# A helical minibinder against a putative adenylate kinase

The target was a putative adenylate kinase: MLIAITGTPGTGKTSVCKSKALGLEYVVVDMNRVIENQGFYTGIDRKRGCLIADLDKLEEYVRQKEQKLLVIESHLAHLLNPNVTIVLRANPAVLTERLKQKGFPAQKIRENVEAETLDVILVEAVELCETVYEVDTSGKRVEEVAAVVREIIDAEIEVEEESERKKALRARYKPGSVDWTT

The starting design was a 71-residue minibinder: LRRLIKKYLYKYVPIKREIRADGSLSRAEKKEALEAAIEAVVEEFREETGGNDEAAQFFFDILMGWALYVQ

Structure prediction before any mutation:
Amino acid sequence: MLIAITGTPGTGKTSVCKSKALGLEYVVVDMNRVIENQGFYTGIDRKRGCLIADLDKLEEYVRQKEQKLLVIESHLAHLLNPNVTIVLRANPAVLTERLKQKGFPAQKIRENVEAETLDVILVEAVELCETVYEVDTSGKRVEEVAAVVREIIDAEIEVEEESERKKALRARYKPGSVDWTT
Amino acid sequence: LRRLIKKYLYKYVPIKREIRADGSLSRAEKKEALEAAIEAVVEEFREETGGNDEAAQFFFDILMGWALYVQ
Repeated sequence: MLIAITGTPGTGKTSVCKSKALGLEYVVVDMNRVIENQGFYTGIDRKRGCLIADLDKLEEYVRQKEQKLLVIESHLAHLLNPNVTIVLRANPAVLTERLKQKGFPAQKIRENVEAETLDVILVEAVELCETVYEVDTSGKRVEEVAAVVREIIDAEIEVEEESERKKALRARYKPGSVDWTT
Repeated sequence: LRRLIKKYLYKYVPIKREIRADGSLSRAEKKEALEAAIEAVVEEFREETGGNDEAAQFFFDILMGWALYVQ
């Protein structure tokens, strides 16, 4: 089973995946680190100062993993054919502040905030993935968000596909509950 | 402008899904088909904005691989 934790940069994916509240029995892969360390990119966008990921190589890398349960985290994780996708969301004002604190250049902050405002990752996830959860991280502690993510993962790994726990969580975190457009 | 971008994003993503799922296409053919679809959708968007090249370039960059950029 492949689980994707995705979201616009700055929504807290890495912090959630490093939190003790998520649990230690999961193998979690930081896909952006894999791209950098393994050279899984097709080029460099000099205007943005960033690597252009090679999705074909990433798909092969994930396919070769032997874990029965694998968690991948990245703003592109939903593109790698996951069984379950968890989209982290953040209010654009909150996202702007988080990205400033991370030292992002103003142009990257603007692009990421606009992408979050326009639902870019959510729309892609809903169209490409079968099981999608939307989790608003605004105003929540990392541990609180990680506990929600852990609850979703624990429900989705249950053998019974029609469990009441799965149904309840899929309904509670159904995509479309967050709208940043004003 | 943002709502117009979302309109064309909703138009594009189902096309992307169909191309990626098409088992008769090679990886190279899928790449070419995706790029052609992006160009077509962005051109429609650009025309509806009355020729706003800056907005069209931003939307093009979003579709071509914003999610592919490692930040």

All structures and outcomes described here were predicted by computation, and none was checked at the bench.

The binder's first helix lay along target residues Glu114 to Leu128, with hydrophobic side chains against Leu118, Val120 and Val123 and basic ones facing the surrounding carboxylates. Its second helix reached target Asp56. The third placed binder Trp66 among target Thr8, Pro9, Ala115, Val120 and Ile121, and led into a tail that made backbone hydrogen bonds with the target strand at Leu51 and Ala53.

Every replacement was made in the binder. Each mutant was built from, and compared with, the best design so far, called the template.

## Mutant 1

Arg2→Asn + Val70→Leu left the design an equally good binder in the prediction, and the template stayed. Position 2, in the first helix, lost its salt bridge to target Glu114 but still touched Leu118. In the tail, leucine gave up valine's packing against target Asn32, Ile35 and Glu36 and its backbone bond to Leu51. The contacts do not explain why these losses cost so little.

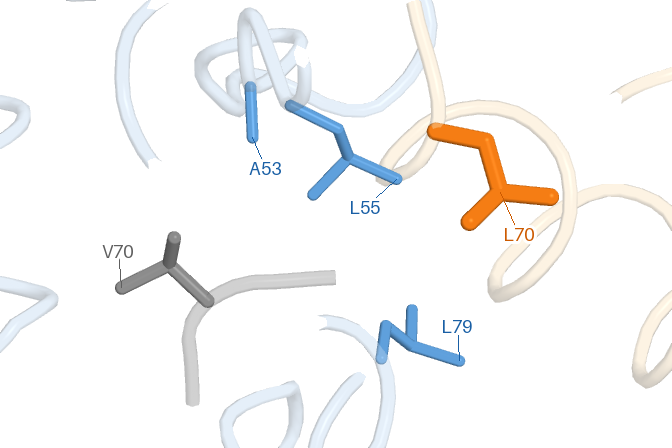
Val70→Leu near target Ala53, Leu55 and Leu79, with the old binder overlaid on the new pose, the old side chain gray, the new one orange and target residues blue. In every panel, a dashed line is a polar contact in that particular model; a bond that most other predictions lack is treated as absent in the text.

## Mutant 2

Predicted target engagement after Val13→Glu + Arg20→Val was comparable to the template's, and neither replacement was kept. Binder Glu13 lay against target Val123, Glu124 and Glu127 as valine had, though with like charges now close together. Further along the first helix, Val20 lost arginine's links to target Glu59 and Leu79. A new salt bridge from binder Arg17 to target Glu127 may have compensated.

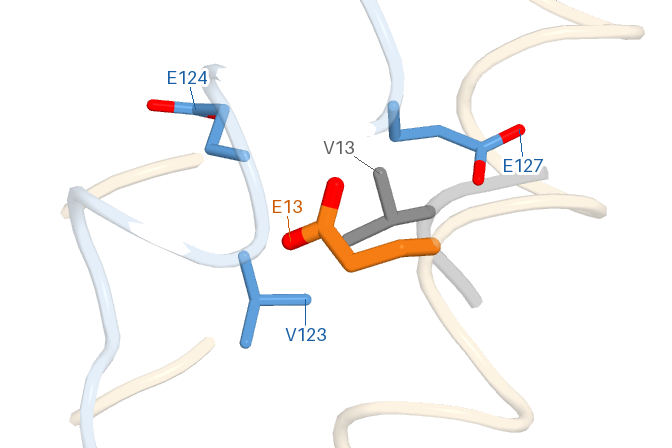
Val13→Glu beside target Val123, Glu124 and Glu127.

## Mutant 3

With Arg20→Leu, the modelled association seemed to hold, and the template was unchanged. Arginine had formed a salt bridge with target Glu59 and a hydrogen bond to the Leu79 backbone, whereas leucine found no lasting partner. Together with the previous mutant, this suggested that those polar links contributed little overall.

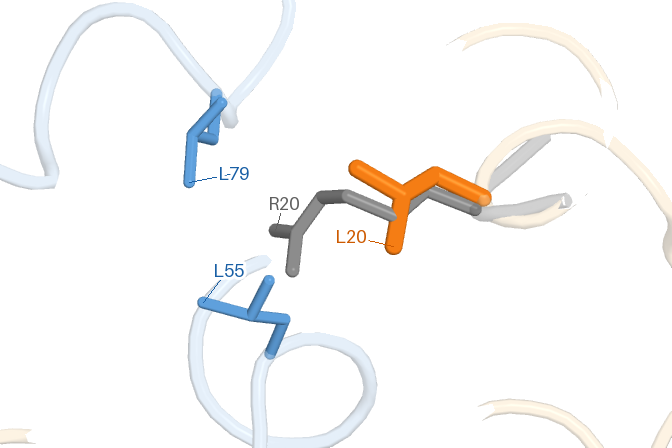
Arg20→Leu near target Leu55 and Leu79, with the old binder overlaid on the new pose.

## Mutant 4

Arg17→Lys + Val70→Phe gave a binder predicted to be about as good, and was not carried forward. Lysine preserved the first helix's hydrogen bond to the target Glu127 backbone and its contact with Leu128. Binder Phe70 only grazed target His75 and Leu76, and the tail lost its backbone pairing with the target strand, at no evident cost.

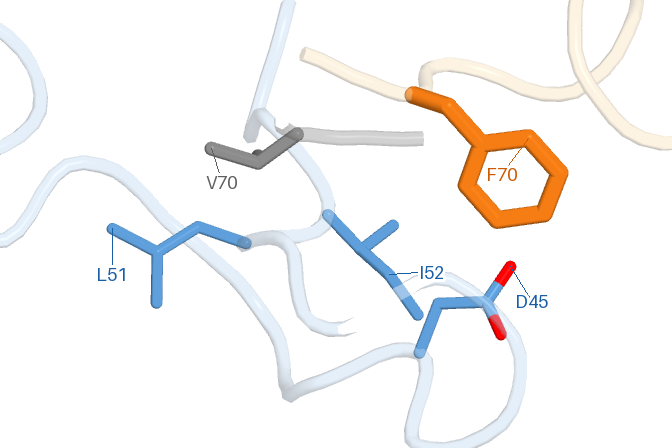
Val70→Phe with target Asp45, Leu51 and Ile52, the old binder superposed on the new pose.

## Mutant 5

Trp66→Phe improved predicted target engagement, and this mutant became the template. The smaller ring kept tryptophan's packing against target Thr8, Pro9, Ala115, Val120 and Ile121, gave up the hydrogen bond to Asn112 and reached His75. Phenylalanine probably fitted this largely nonpolar site more comfortably. Contacts also shifted elsewhere, with binder Lys30 gaining a salt bridge to target Asp56.

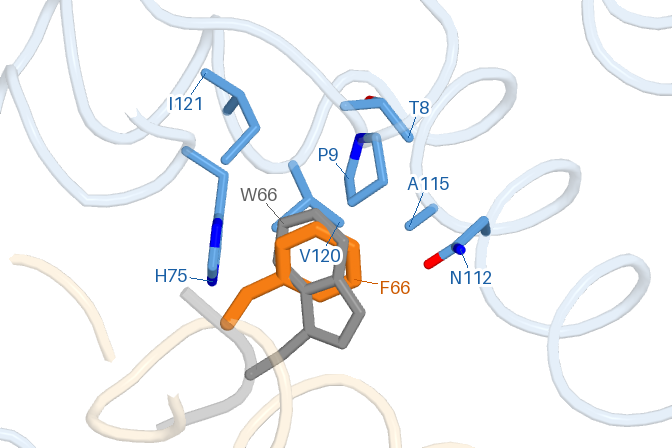
Trp66→Phe among target Thr8, Pro9, His75, Asn112, Ala115, Val120 and Ile121.

## Mutant 6

With Phe58→Tyr, the computed association seemed to deteriorate, so phenylalanine stayed. This third-helix ring had rested against target Arg110, Glu111 and Glu114. The added hydroxyl may have been awkward to accommodate, but the mutant could not be placed reliably enough to tell.

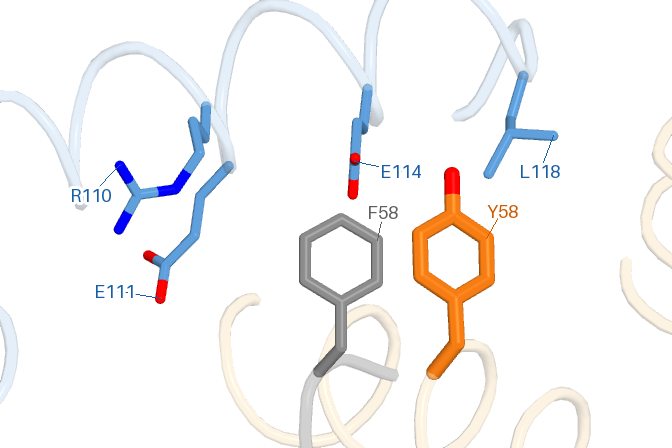
Phe58→Tyr near target Arg110, Glu111, Glu114 and Leu118.

## Mutant 7

Tyr69→Gln + Val70→Lys left the design a weaker predicted binder and was dropped. Binder Tyr69 had hydrogen-bonded to target Asp45 and lain against Arg48, Cys50 and Ile52, while the valine met target Ile35 and Leu51. Losing both nonpolar surfaces could have loosened the tail, although no dependable pose emerged to show it.

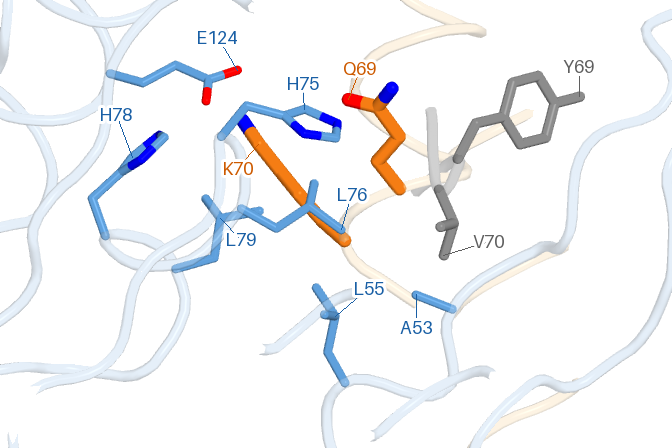
Tyr69→Gln + Val70→Lys overlaid on the earlier design's pose, near target Ala53, Leu55, His75 and Leu76.

## Mutant 8

Asp61→Gln reduced predicted engagement relative to the template, which was retained. From the third helix, aspartate had formed a salt bridge with target Arg48, where glutamine offered only a hydrogen bond. The charge pair was apparently worth more than relief from the like charge of nearby target Glu111.

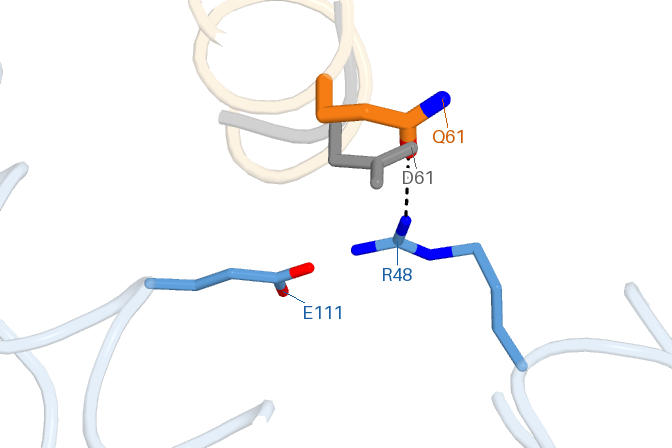
Asp61→Gln with target Arg48 and Glu111.

## Mutant 9

With Val70→Trp, the modelled association appeared to weaken, and valine was kept. The indole lay against target Leu76 instead of Asn32, Ile35 and Leu51, and the tail's backbone bonds to target Leu51 and Ala53 disappeared. Bulk may have displaced the tail, but similar losses were tolerated with phenylalanine in mutant 4, on a different template, so they cannot be the whole explanation.

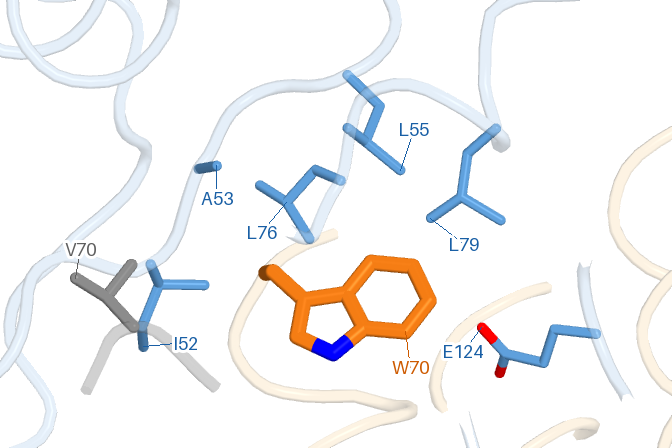
Val70→Trp near target Ile52, Ala53, Leu55 and Leu76, with the old binder overlaid on the new pose.

## Mutant 10

Ile62→Phe + Gln71→Tyr made the binder weaker in the prediction, and both were discarded. Binder Ile62, in the third helix, had lightly brushed the target around Glu111 and Ala115, and the terminal Gln71 had touched target Pro9 and His75. Either larger ring might have caused crowding, but the mutant's placement was uncertain and the effects could not be separated.

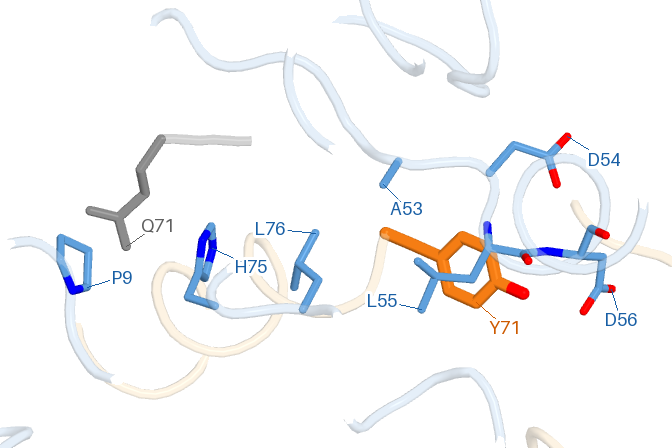
Gln71→Tyr overlaid on the earlier design's pose, with target Pro9, Ala53, Leu55 and His75.

## Mutant 11

Predicted engagement after Leu9→Pro + Phe66→Asp fell far below the template's, and the pair was rejected. Binder Leu9 had covered target Val120 and Val123, and binder Phe66 had filled the adjoining nonpolar site. No trustworthy pose resulted. Proline tends to break helices and burying a carboxylate is costly, so either could have been responsible.

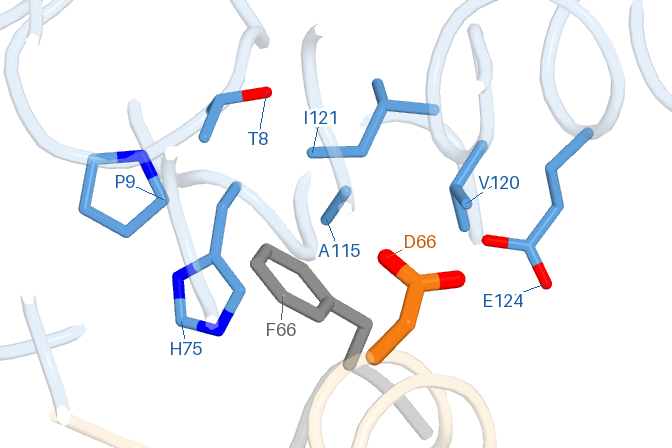
Phe66→Asp with target Thr8, Pro9, His75, Ala115, Val120 and Ile121.

## Mutant 12

With Phe58→Ile, the computed association seemed to hold, and the template stood. Isoleucine made no persistent contact where the ring had met target Arg110, Glu111 and Glu114, while binder Met64 gained packing against target Arg48. The ring therefore looked dispensable, suggesting that tyrosine's earlier penalty came from its hydroxyl.

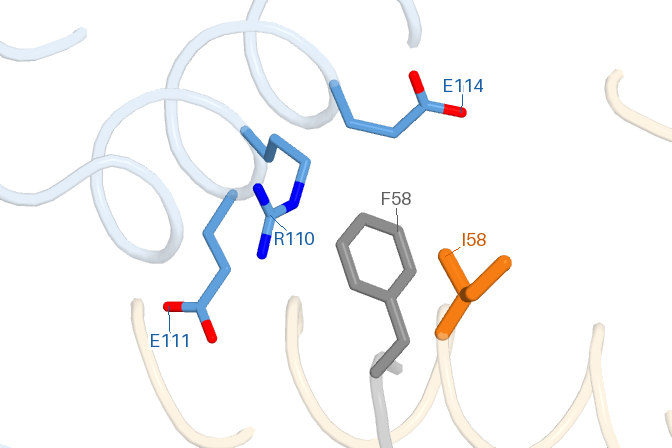
Phe58→Ile near target Arg110, Glu111 and Glu114.

## Mutant 13

Lys31→Asn + Tyr69→Arg left the design a far stronger predicted binder, and it became the template. Arginine kept tyrosine's packing against target Cys50 and Ile52 and turned the hydrogen bond with Asp45 into a salt bridge, despite approaching target Arg48. In the second helix, position 31 exchanged contact with target Ile52 for a hydrogen bond to Thr42. The new charge pair was a plausible contributor, but neither replacement was tested alone.

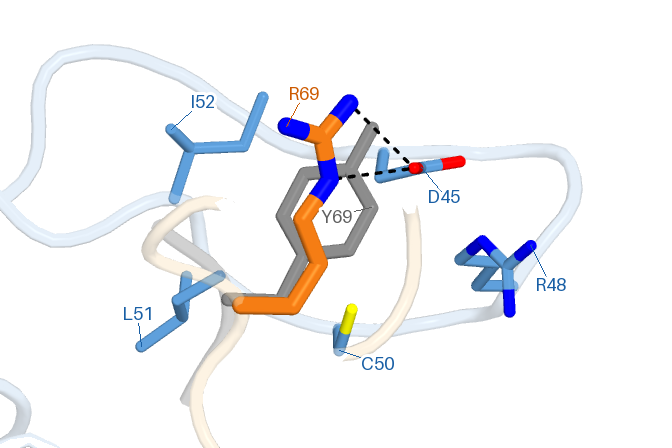
Tyr69→Arg among target Asp45, Arg48, Cys50, Leu51 and Ile52.

## Mutant 14

Asp61→Tyr + Val70→Lys sharply reduced predicted engagement and was set aside. The pair removed the acidic partner of target Arg48 and put a charge where valine had met target Ile35 and Leu51. The complex could not be modelled reliably, though the result agreed with mutants 7 and 8, which had respectively introduced this lysine and removed this carboxylate.

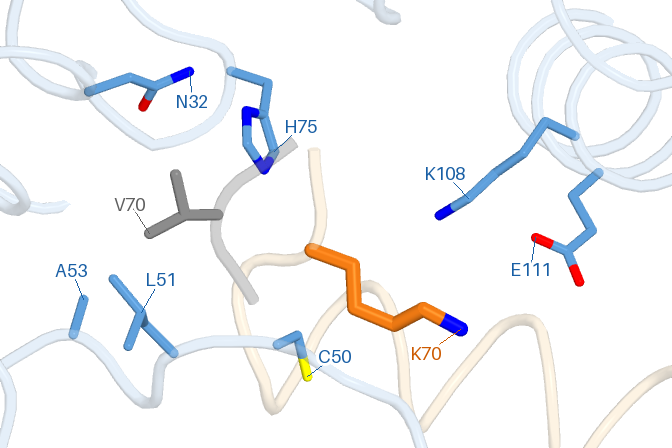
Val70→Lys with target Asn32, Cys50, Leu51, Ala53 and His75.

## Mutant 15

With Lys6→Asn + Phe58→Tyr, the modelled association seemed to deteriorate greatly, and the template remained. In the first helix, asparagine lost lysine's salt bridge to target Asp119 and only skimmed Leu118. Binder Tyr58 hydrogen-bonded to target Glu114 and traded contact with Arg110 for Leu118. Since tyrosine had already been unfavorable alone, the missing salt bridge could not be assigned all the blame.

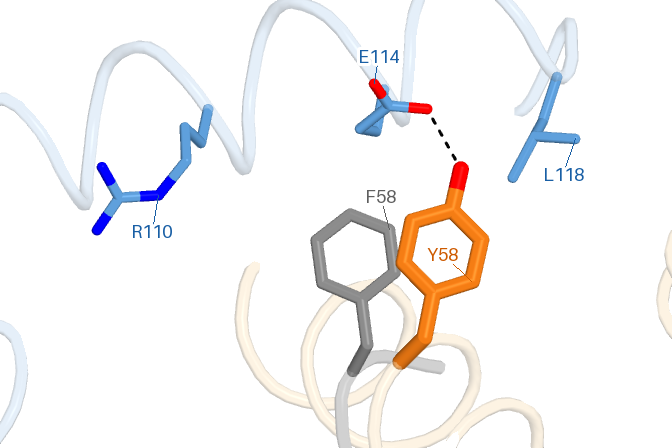
Phe58→Tyr beside target Arg110, Glu114 and Leu118.

## Mutant 16

Ile5→Lys + Arg27→Ser produced a stronger predicted binder, and both were kept. In the first helix, Lys5 retained isoleucine's contact with target Leu118 and added a salt bridge to Glu114. In the second, Ser27 replaced arginine's salt bridge to target Asp56 with hydrogen bonds to Asp54 and Asp56. Both seemed suited to these acidic surfaces, and their separate shares remained unknown.

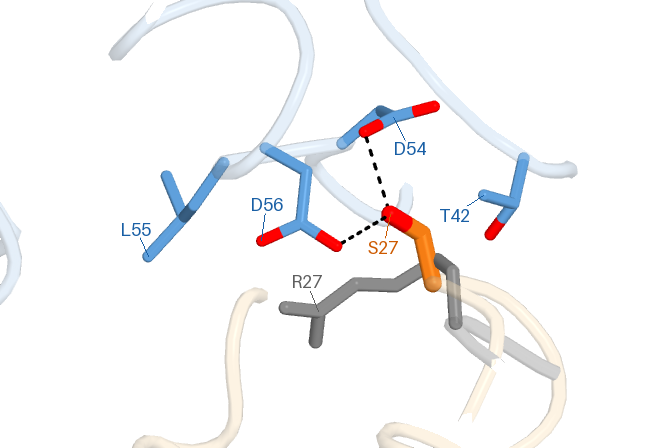
Arg27→Ser near target Thr42, Asp54, Leu55 and Asp56.

## What the target wants from a binder

The best design overall was mutant 16: LRRLKKKYLYKYVPIKREIRADGSLSSAEKNEALEAAIEAVVEEFREETGGNDEAAQFFFDILMGFALRVQ

It carried Ile5→Lys + Arg27→Ser + Lys31→Asn + Trp66→Phe + Tyr69→Arg, ranked far above the start, and had a confidently predicted interface.

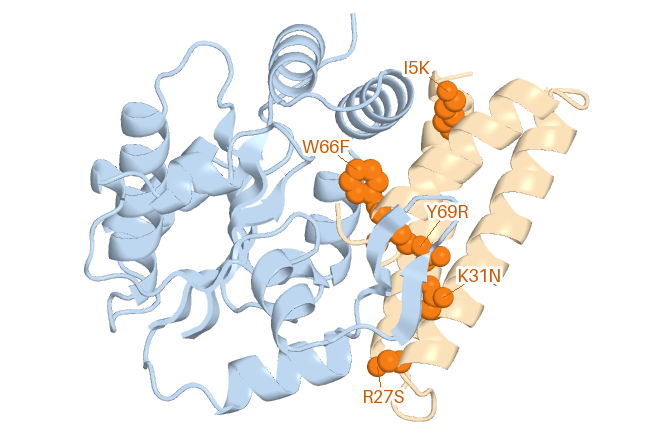
The final complex, with the target pale blue, the binder pale orange and side chains that differ from the start as orange spheres.

The predictions favored a first helix that laid nonpolar groups, such as binder Leu9, on target Val120 and Val123, with lysines at binder positions 5, 6 and 16 meeting target Glu114, Asp119 and Glu124. In the third helix, single replacements supported phenylalanine at 66 for the nonpolar site and aspartate at 61 opposite target Arg48. The preferred tail had arginine at 69 facing target Asp45 and a compact valine at 70, and the second helix had small polar residues at 27 and 31, although the gains at 5, 27, 31 and 69 came only in pairs.

Binder position 20 tolerated aliphatic residues, and 58 accepted isoleucine. The predictions argued against tyrosine at 58, a neutral residue at 61 and tryptophan at 70. On the less direct evidence of paired replacements, they also disfavored asparagine at 6, proline at 9, aspartate at 66, glutamine at 69, lysine at 70, and aromatic rings at 62 and 71 together.